Q: The target is a DUF3135 domain-containing protein from Motiliproteus.

Target sequence: MDISQKMSPRQQATLSTLIRRFNQERLPRIQAMQVRVHQGELLGEIELQYLERVIRDLRRNQAKALGNPRFEALLSKVVALYVDVTDKALENERAFRQR

Starting minibinder: KSKFEKFLAKLQIIFKVINAATSLLKKADNVGDNPEKLKELKEELKEHKKDVKEILKEVGKEDPKLAKEIAEFAEDFFEVLEKRLKEKEEEIKQ

Every structure and binding outcome here is a computed prediction, and nothing is measured.

The first trial is Ser2Asp/Glu5Asp/Asp76Arg. On the binder's helix 1, Ser2 grazes target Arg97, while Glu5 forms a salt bridge with that arginine and rests on target Leu90. On helix 3, Asp76 hydrogen-bonds to target Gln62. Is binding preserved?

A: No, predicted binding is reduced, and the starting design remains the baseline, the best so far on which each trial builds. The variant has no reliable bound structure to inspect. A shorter Asp5 may reach target Arg97 less well, or the charge reversal at binder position 76 may be unfavorable, but the effects cannot be separated.

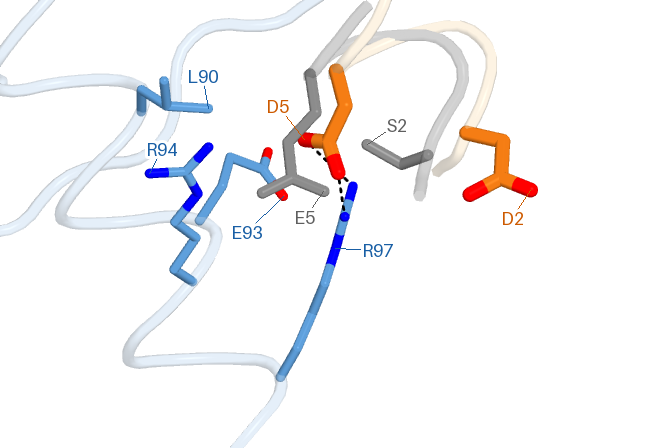
Ser2Asp and Glu5Asp near target Leu90, Glu93, Arg94 and Arg97, with old side chains in gray, new ones in orange and target residues in blue. These views use one predicted model apiece and draw its polar contacts as dashes; the discussion ignores those that don't recur across predictions.

Q: Binder Leu8 lies against target Leu48, Thr86, Ala89 and Leu90. Binder Lys16 has no regular partner, and Glu69, on helix 3, pairs with target Arg59. Could Leu8Met/Lys16Ile/Glu69Leu weaken the interaction?

A: Unlikely; it is predicted to stay similar, so the baseline stands. Met8 keeps those contacts except Ala89, Ile16 stays free, and Leu69 only brushes Arg59. New packing elsewhere, including binder Leu11 and Phe73 against target Ile55, may offset the lost salt bridge.

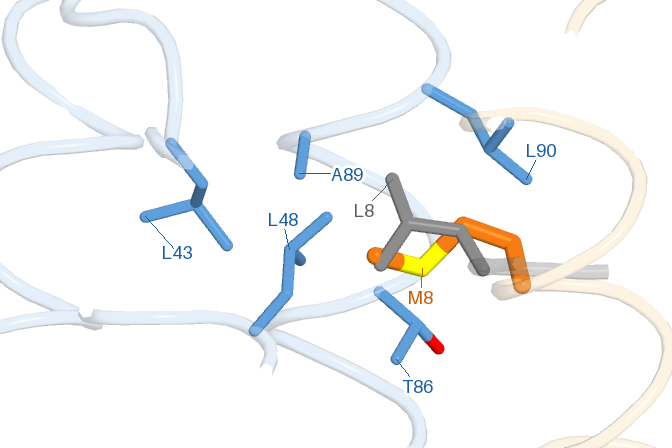
Leu8Met among target Leu43, Leu48, Thr86, Ala89 and Leu90.

Q: Lys83, on the binder's helix 3, makes no lasting contact with the target. What is the expected effect of Lys83Arg?

A: Essentially none, and it is not kept. Arginine retains the positive charge and likewise finds no partner.

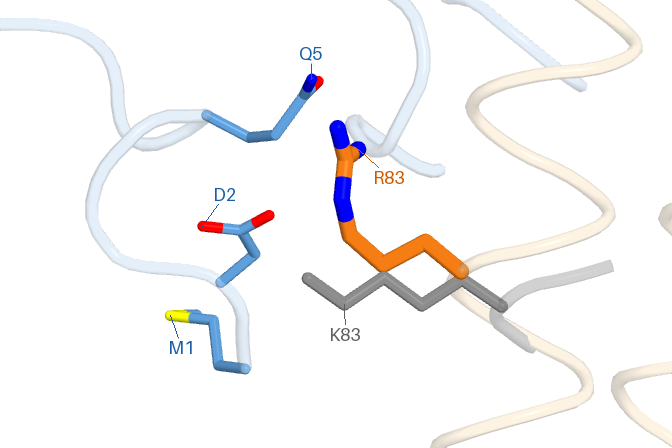
Lys83Arg near target Met1, Asp2 and Gln5.

Q: Does binding get worse or better with Lys83Met, which removes that unpaired charge?

A: Most likely neither, by the prediction, so Lys83 stays. Methionine does not engage the target either, suggesting that charge here matters little.

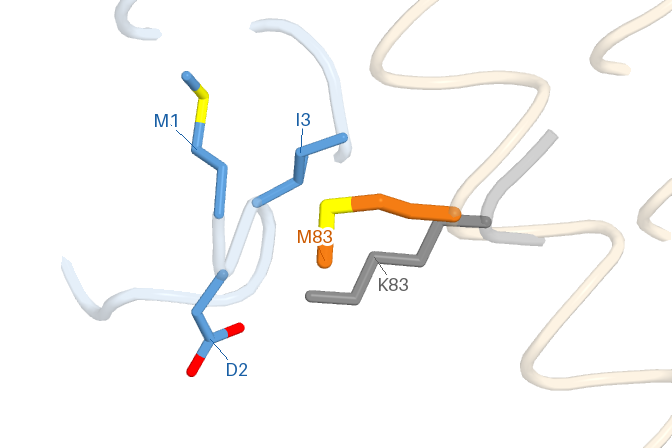
Lys83Met near target Met1, Asp2 and Ile3.

Q: Binder Lys26, late in helix 1, just reaches target Ser76. How does binding shift, if at all, with Lys26His?

A: Predicted binding hardly shifts, and the baseline is unchanged. Histidine loses that faint contact, which probably contributes little.

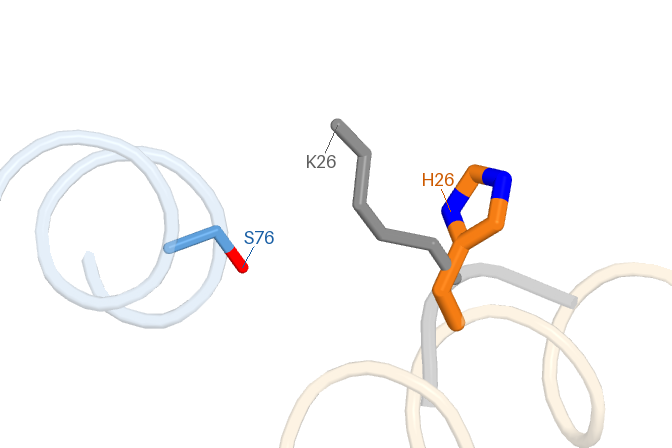
Lys26His beside target Ser76.

Q: Binder Asn19, midway along helix 1, sits against target Val79. Is binding preserved with Asn19Lys?

A: Preserved and improved in the prediction, so Lys19 joins the baseline. It still touches Val79. Its longer hydrocarbon stem may cover that nonpolar residue better than a short amide does, though no new contact explains the gain.

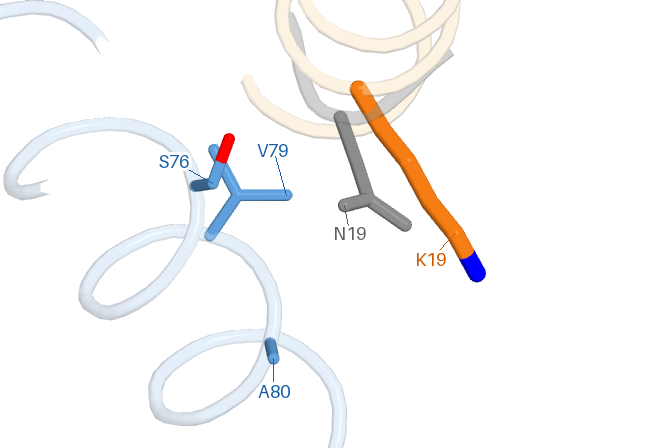
Asn19Lys with target Ser76, Val79 and Ala80.

Q: Phe77, on the binder's helix 3, nestles against target Gln62, Leu66 and Leu75. Could Phe77Ala weaken the interaction?

A: Yes, it is predicted to weaken it greatly, and Phe77 stays. The binder can no longer be placed reliably on the target. Cutting the side chain to a methyl group probably leaves a gap against the two leucines.

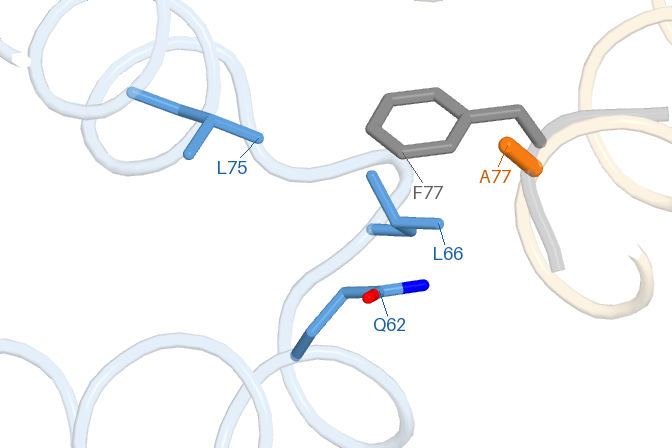
Phe77Ala facing target Gln62, Leu66 and Leu75.

Q: Binder Ala9, on helix 1, has no consistent target contact. What is the expected effect of Ala9Arg?

A: It is expected to enhance binding and is carried forward with Lys19. Arg9 lightly touches target Leu90. Its length may extend the edge of the interface, but so faint a contact is an incomplete explanation.

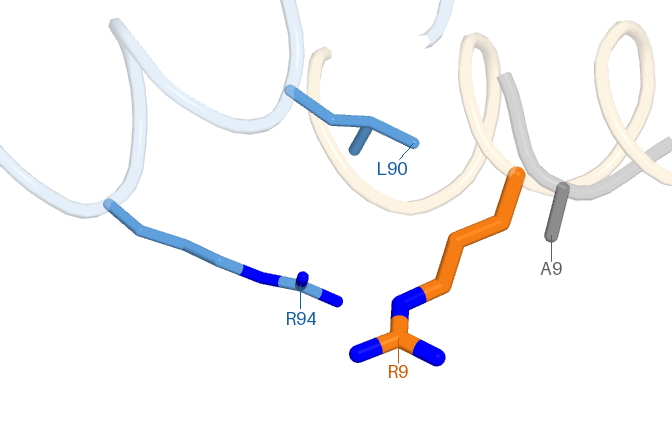
Ala9Arg near target Leu90 and Arg94.

Q: Phe77Leu puts a different hydrophobic side chain where the binder's ring meets target Gln62, Leu66 and Leu75. Does binding get worse or better?

A: Far worse, according to the prediction, and the mutation is dropped. As with alanine, no dependable binding arrangement emerges. Hydrophobicity alone seems insufficient, and the site probably needs the ring's reach or flat shape.

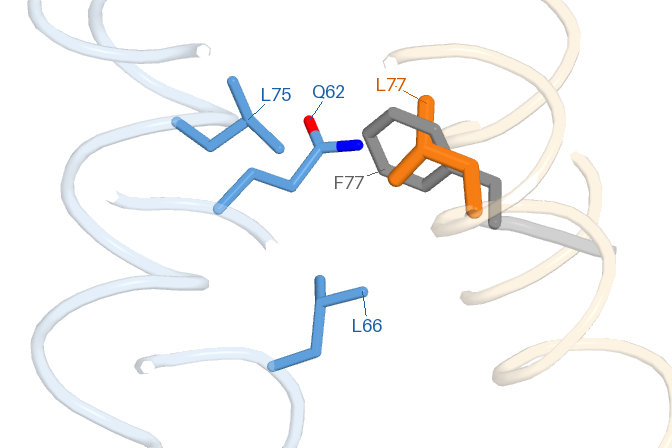
Phe77Leu facing target Gln62, Leu66 and Leu75.

Q: Glu87, on the binder's helix 3, lies near target Asp2, another negative charge. How does binding shift, if at all, with Glu87Arg?

A: There is no real shift in predicted binding, so Glu87 remains. Arginine removes the pairing of like charges but gains no stable contact, suggesting that any repulsion there is minor.

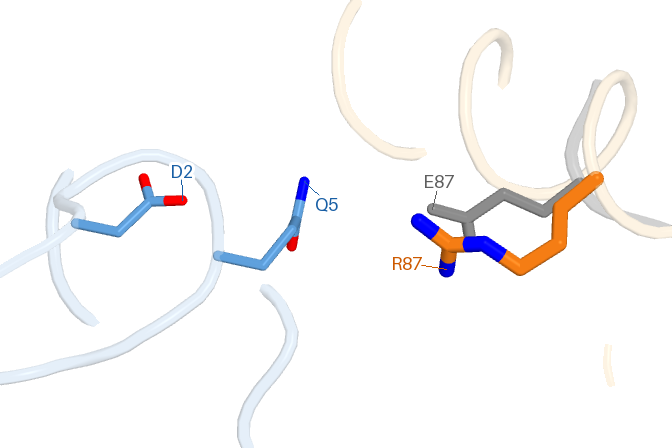
Glu87Arg near target Asp2 and Gln5.

Q: Binder Gln12, on helix 1, hydrogen-bonds to target Asp87 and touches Leu90. Binder Lys26 now has no regular partner, and Arg84, on helix 3, forms a salt bridge with target Glu72. Is binding preserved with Gln12Arg/Lys26Glu/Arg84Asn?

A: No, it is predicted to fall sharply, and the baseline holds. Arg12 forms a salt bridge with target Asp87, but neither Glu26 nor Asn84 engages the target. Binder Leu11 and Ile18 also lose their contacts with target Leu51 and Leu75, respectively. Removing the bridge to target Glu72 while adding an acid nearby is a plausible cause, though no single mutation is isolated.

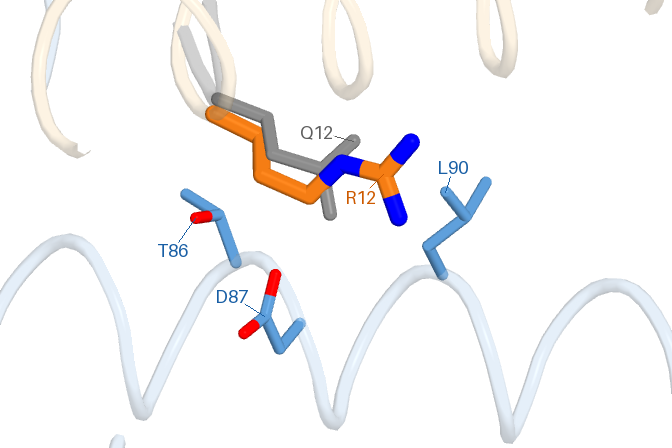
Gln12Arg with target Thr86, Asp87 and Leu90.

Q: Could Lys26Val, which replaces that same unpartnered binder lysine, weaken the interaction?

A: Unlikely; it is predicted to strengthen it, and Val26 enters the baseline. Valine skims target Glu72, Ala73 and Ser76. Along the helix, binder Leu11 trades target Thr86 for Leu48 and Glu52, while binder Gln12 picks up Thr86. A compact nonpolar group may let helix 1 settle better than lysine or histidine does.

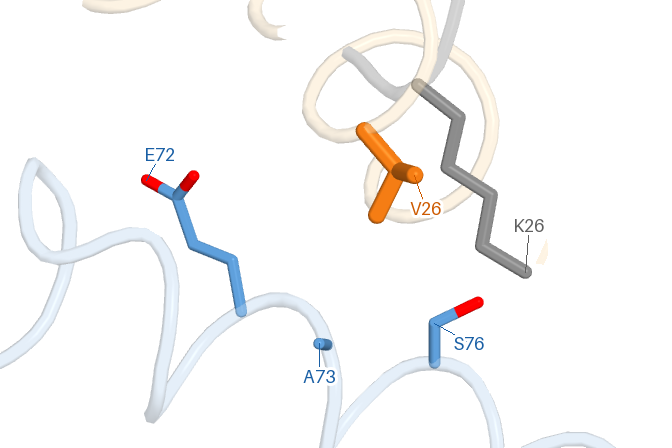
Lys26Val beside target Glu72, Ala73 and Ser76.

Q: One turn away, binder Thr22 rests on target Leu75 and Ser76. What is the expected effect of Thr22Ser?

A: It is expected to diminish binding greatly, so Thr22 stays. Serine keeps Leu75 but loses Ser76, and binder Leu11, Gln12 and Phe15 lose contact with target Leu48, Thr86 and Leu51, respectively. Since both side chains carry a hydroxyl, threonine's extra methyl group probably helps seat the whole helix.

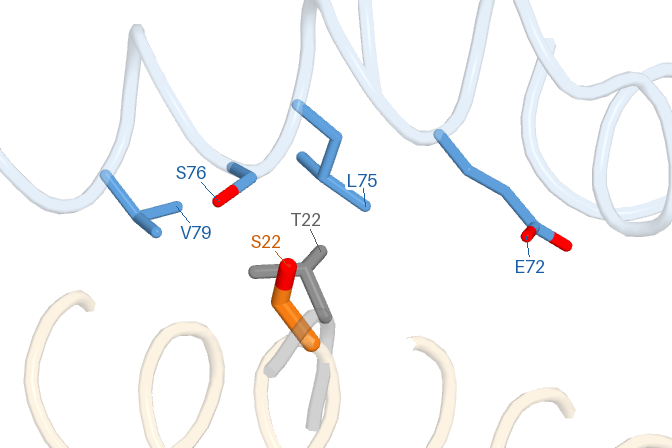
Thr22Ser among target Glu72, Leu75, Ser76 and Val79.

Q: Lys1, at the binder's tip, has no settled contact. Binder Gln12 touches target Thr86 and Leu90 and hydrogen-bonds to Asp87. Binder Asp76 pairs with target Arg59 and hydrogen-bonds to Gln62. Does binding get worse or better with Lys1Arg/Gln12Arg/Asp76Asn?

A: Most likely neither, as modelled, and none of the three is kept. Arg1 lies against target Leu42 and Phe96, hydrogen-bonds to the Leu43 backbone and forms a salt bridge with Glu93. Arg12 bridges to target Asp87, but binder Lys16 loses its own bridge there. Asn76 merely touches target Gln62, giving up both polar interactions. The gains and losses may cancel. The result also hints that Arg12 alone does not account for the predicted drop with Gln12Arg/Lys26Glu/Arg84Asn.

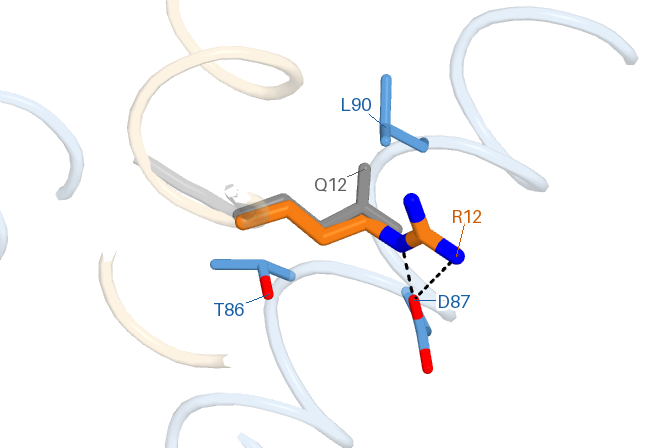
Gln12Arg beside target Thr86, Asp87 and Leu90.

Q: Binder Phe4 covers target Leu43, Gly44, Glu45 and Leu48, and binder Gln12 still meets target Thr86, Asp87 and Leu90. Binder Lys16 lies on target Val83 and pairs with Asp87. Is binding preserved with Phe4Pro/Gln12Leu/Lys16Pro?

A: No, predicted binding is much reduced, and the baseline stands. There is no trustworthy model of the complex. Proline lacks the backbone hydrogen that a helix needs, so it probably distorts helix 1, especially at position 16. The variant also removes an aromatic ring and both polar partners of target Asp87, so the cause may be shared.

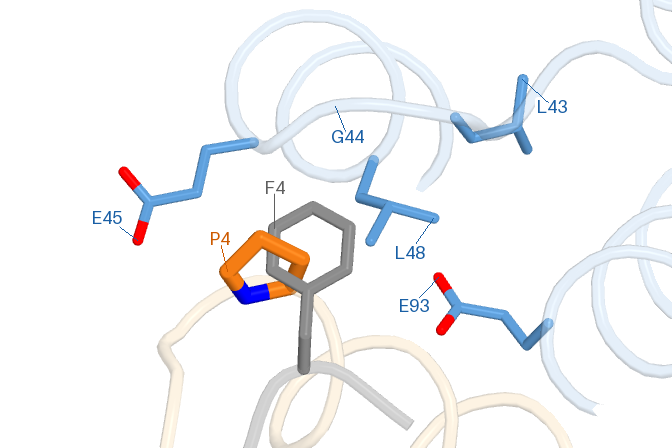
Phe4Pro near target Leu43, Gly44, Glu45, Leu48 and Glu93.

Q: Binder Leu8 sits among target Leu48, Thr86, Ala89 and Leu90, and binder Gln12 has the same partners as before. Phe73, on helix 3, spans target Ile55, Leu58, Arg59 and Gln62. Could Leu8Val/Gln12His/Phe73Ile weaken the interaction?

A: Unlikely; the prediction is stronger binding, and all three join the baseline. Val8 keeps leucine's partners, His12 hydrogen-bonds to target Thr86 and touches Asp87, and Ile73 retains only target Arg59. Binder Glu5 gains packing with target Glu93 and Arg94, and binder Phe15 with target Val83, although Lys16 loses its salt bridge. Smaller side chains at 8 and 73 may allow a closer fit, but the credit belongs to the combination.

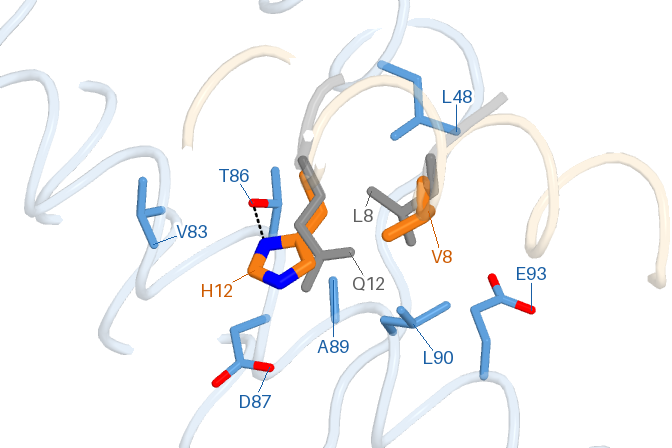
Leu8Val and Gln12His with target Leu48, Thr86, Asp87, Ala89 and Leu90.

Q: Asp33 sits in a binder loop, away from the target. How does binding shift, if at all, with Asp33Asn?

A: It is not predicted to shift, so Asp33 stays. Asparagine is also out of the target's reach, which probably explains why losing the charge matters so little.

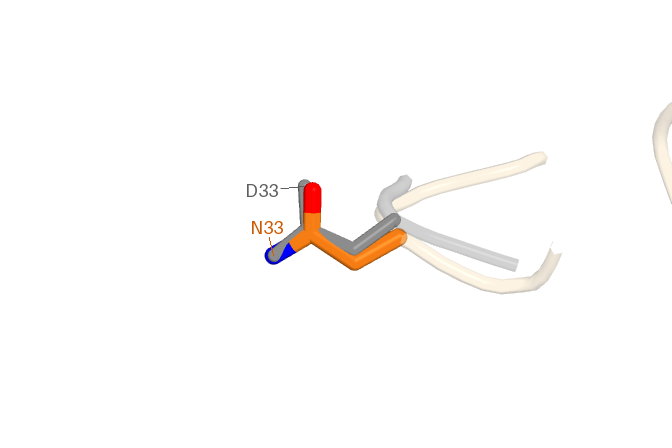
Asp33Asn, with no target residue close enough to be drawn.

Q: Which design is best overall?

A: The one carrying Leu8Val/Ala9Arg/Gln12His/Asn19Lys/Lys26Val/Phe73Ile. It is predicted to bind far better than the starting design, and its interface is modelled with confidence.

Final sequence: KSKFEKFVRKLHIIFKVIKAATSLLVKADNVGDNPEKLKELKEELKEHKKDVKEILKEVGKEDPKLAKEIAEIAEDFFEVLEKRLKEKEEEIKQ

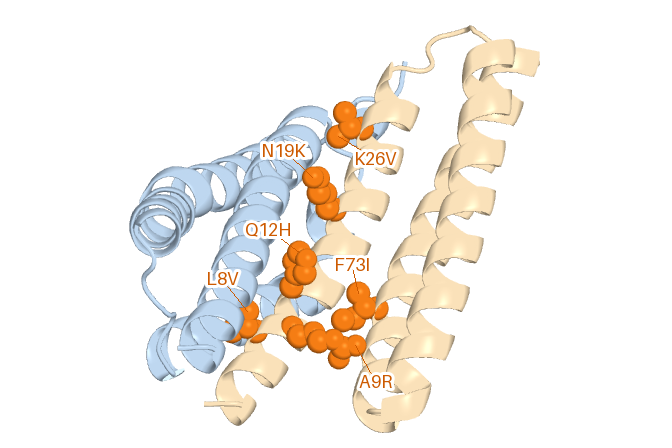
The final complex, with the target in pale blue, the binder in pale orange and side chains that differ from the start as orange spheres.

Q: What does this target want from a binder?

A: The predictions favor a long, largely nonpolar helical face supported by a second helix. On binder helix 1, Phe4, Phe7, Val8 and Leu11 gather around target Leu48, while binder Phe15 lies against target Leu51, Ile55, Tyr82 and their neighbors. The clearest individual requirements are a branched threonine at binder position 22, against target Leu75 and Ser76, and an aromatic ring at binder position 77, against target Leu66.

Single mutations also favor long, positively charged side chains at binder positions 9 and 19 and a compact nonpolar one at 26. Val8, His12 and Ile73 are favored as a set. Salt bridges border the modelled interface, linking binder Glu5 to target Arg94 and Arg97, binder Lys10 to target Glu52, binder Glu72 and Asp76 to target Arg59, and binder Arg84 to target Glu72, though none is tested alone.

The predictions argue against shrinking binder Thr22 or Phe77, even conservatively. With less certainty, since the mutations come in groups, they disfavor prolines in helix 1, reversing the charge at binder position 76, and losing Arg84 while making position 26 acidic. The changes tried at binder positions 33, 83 and 87 bring no predicted benefit.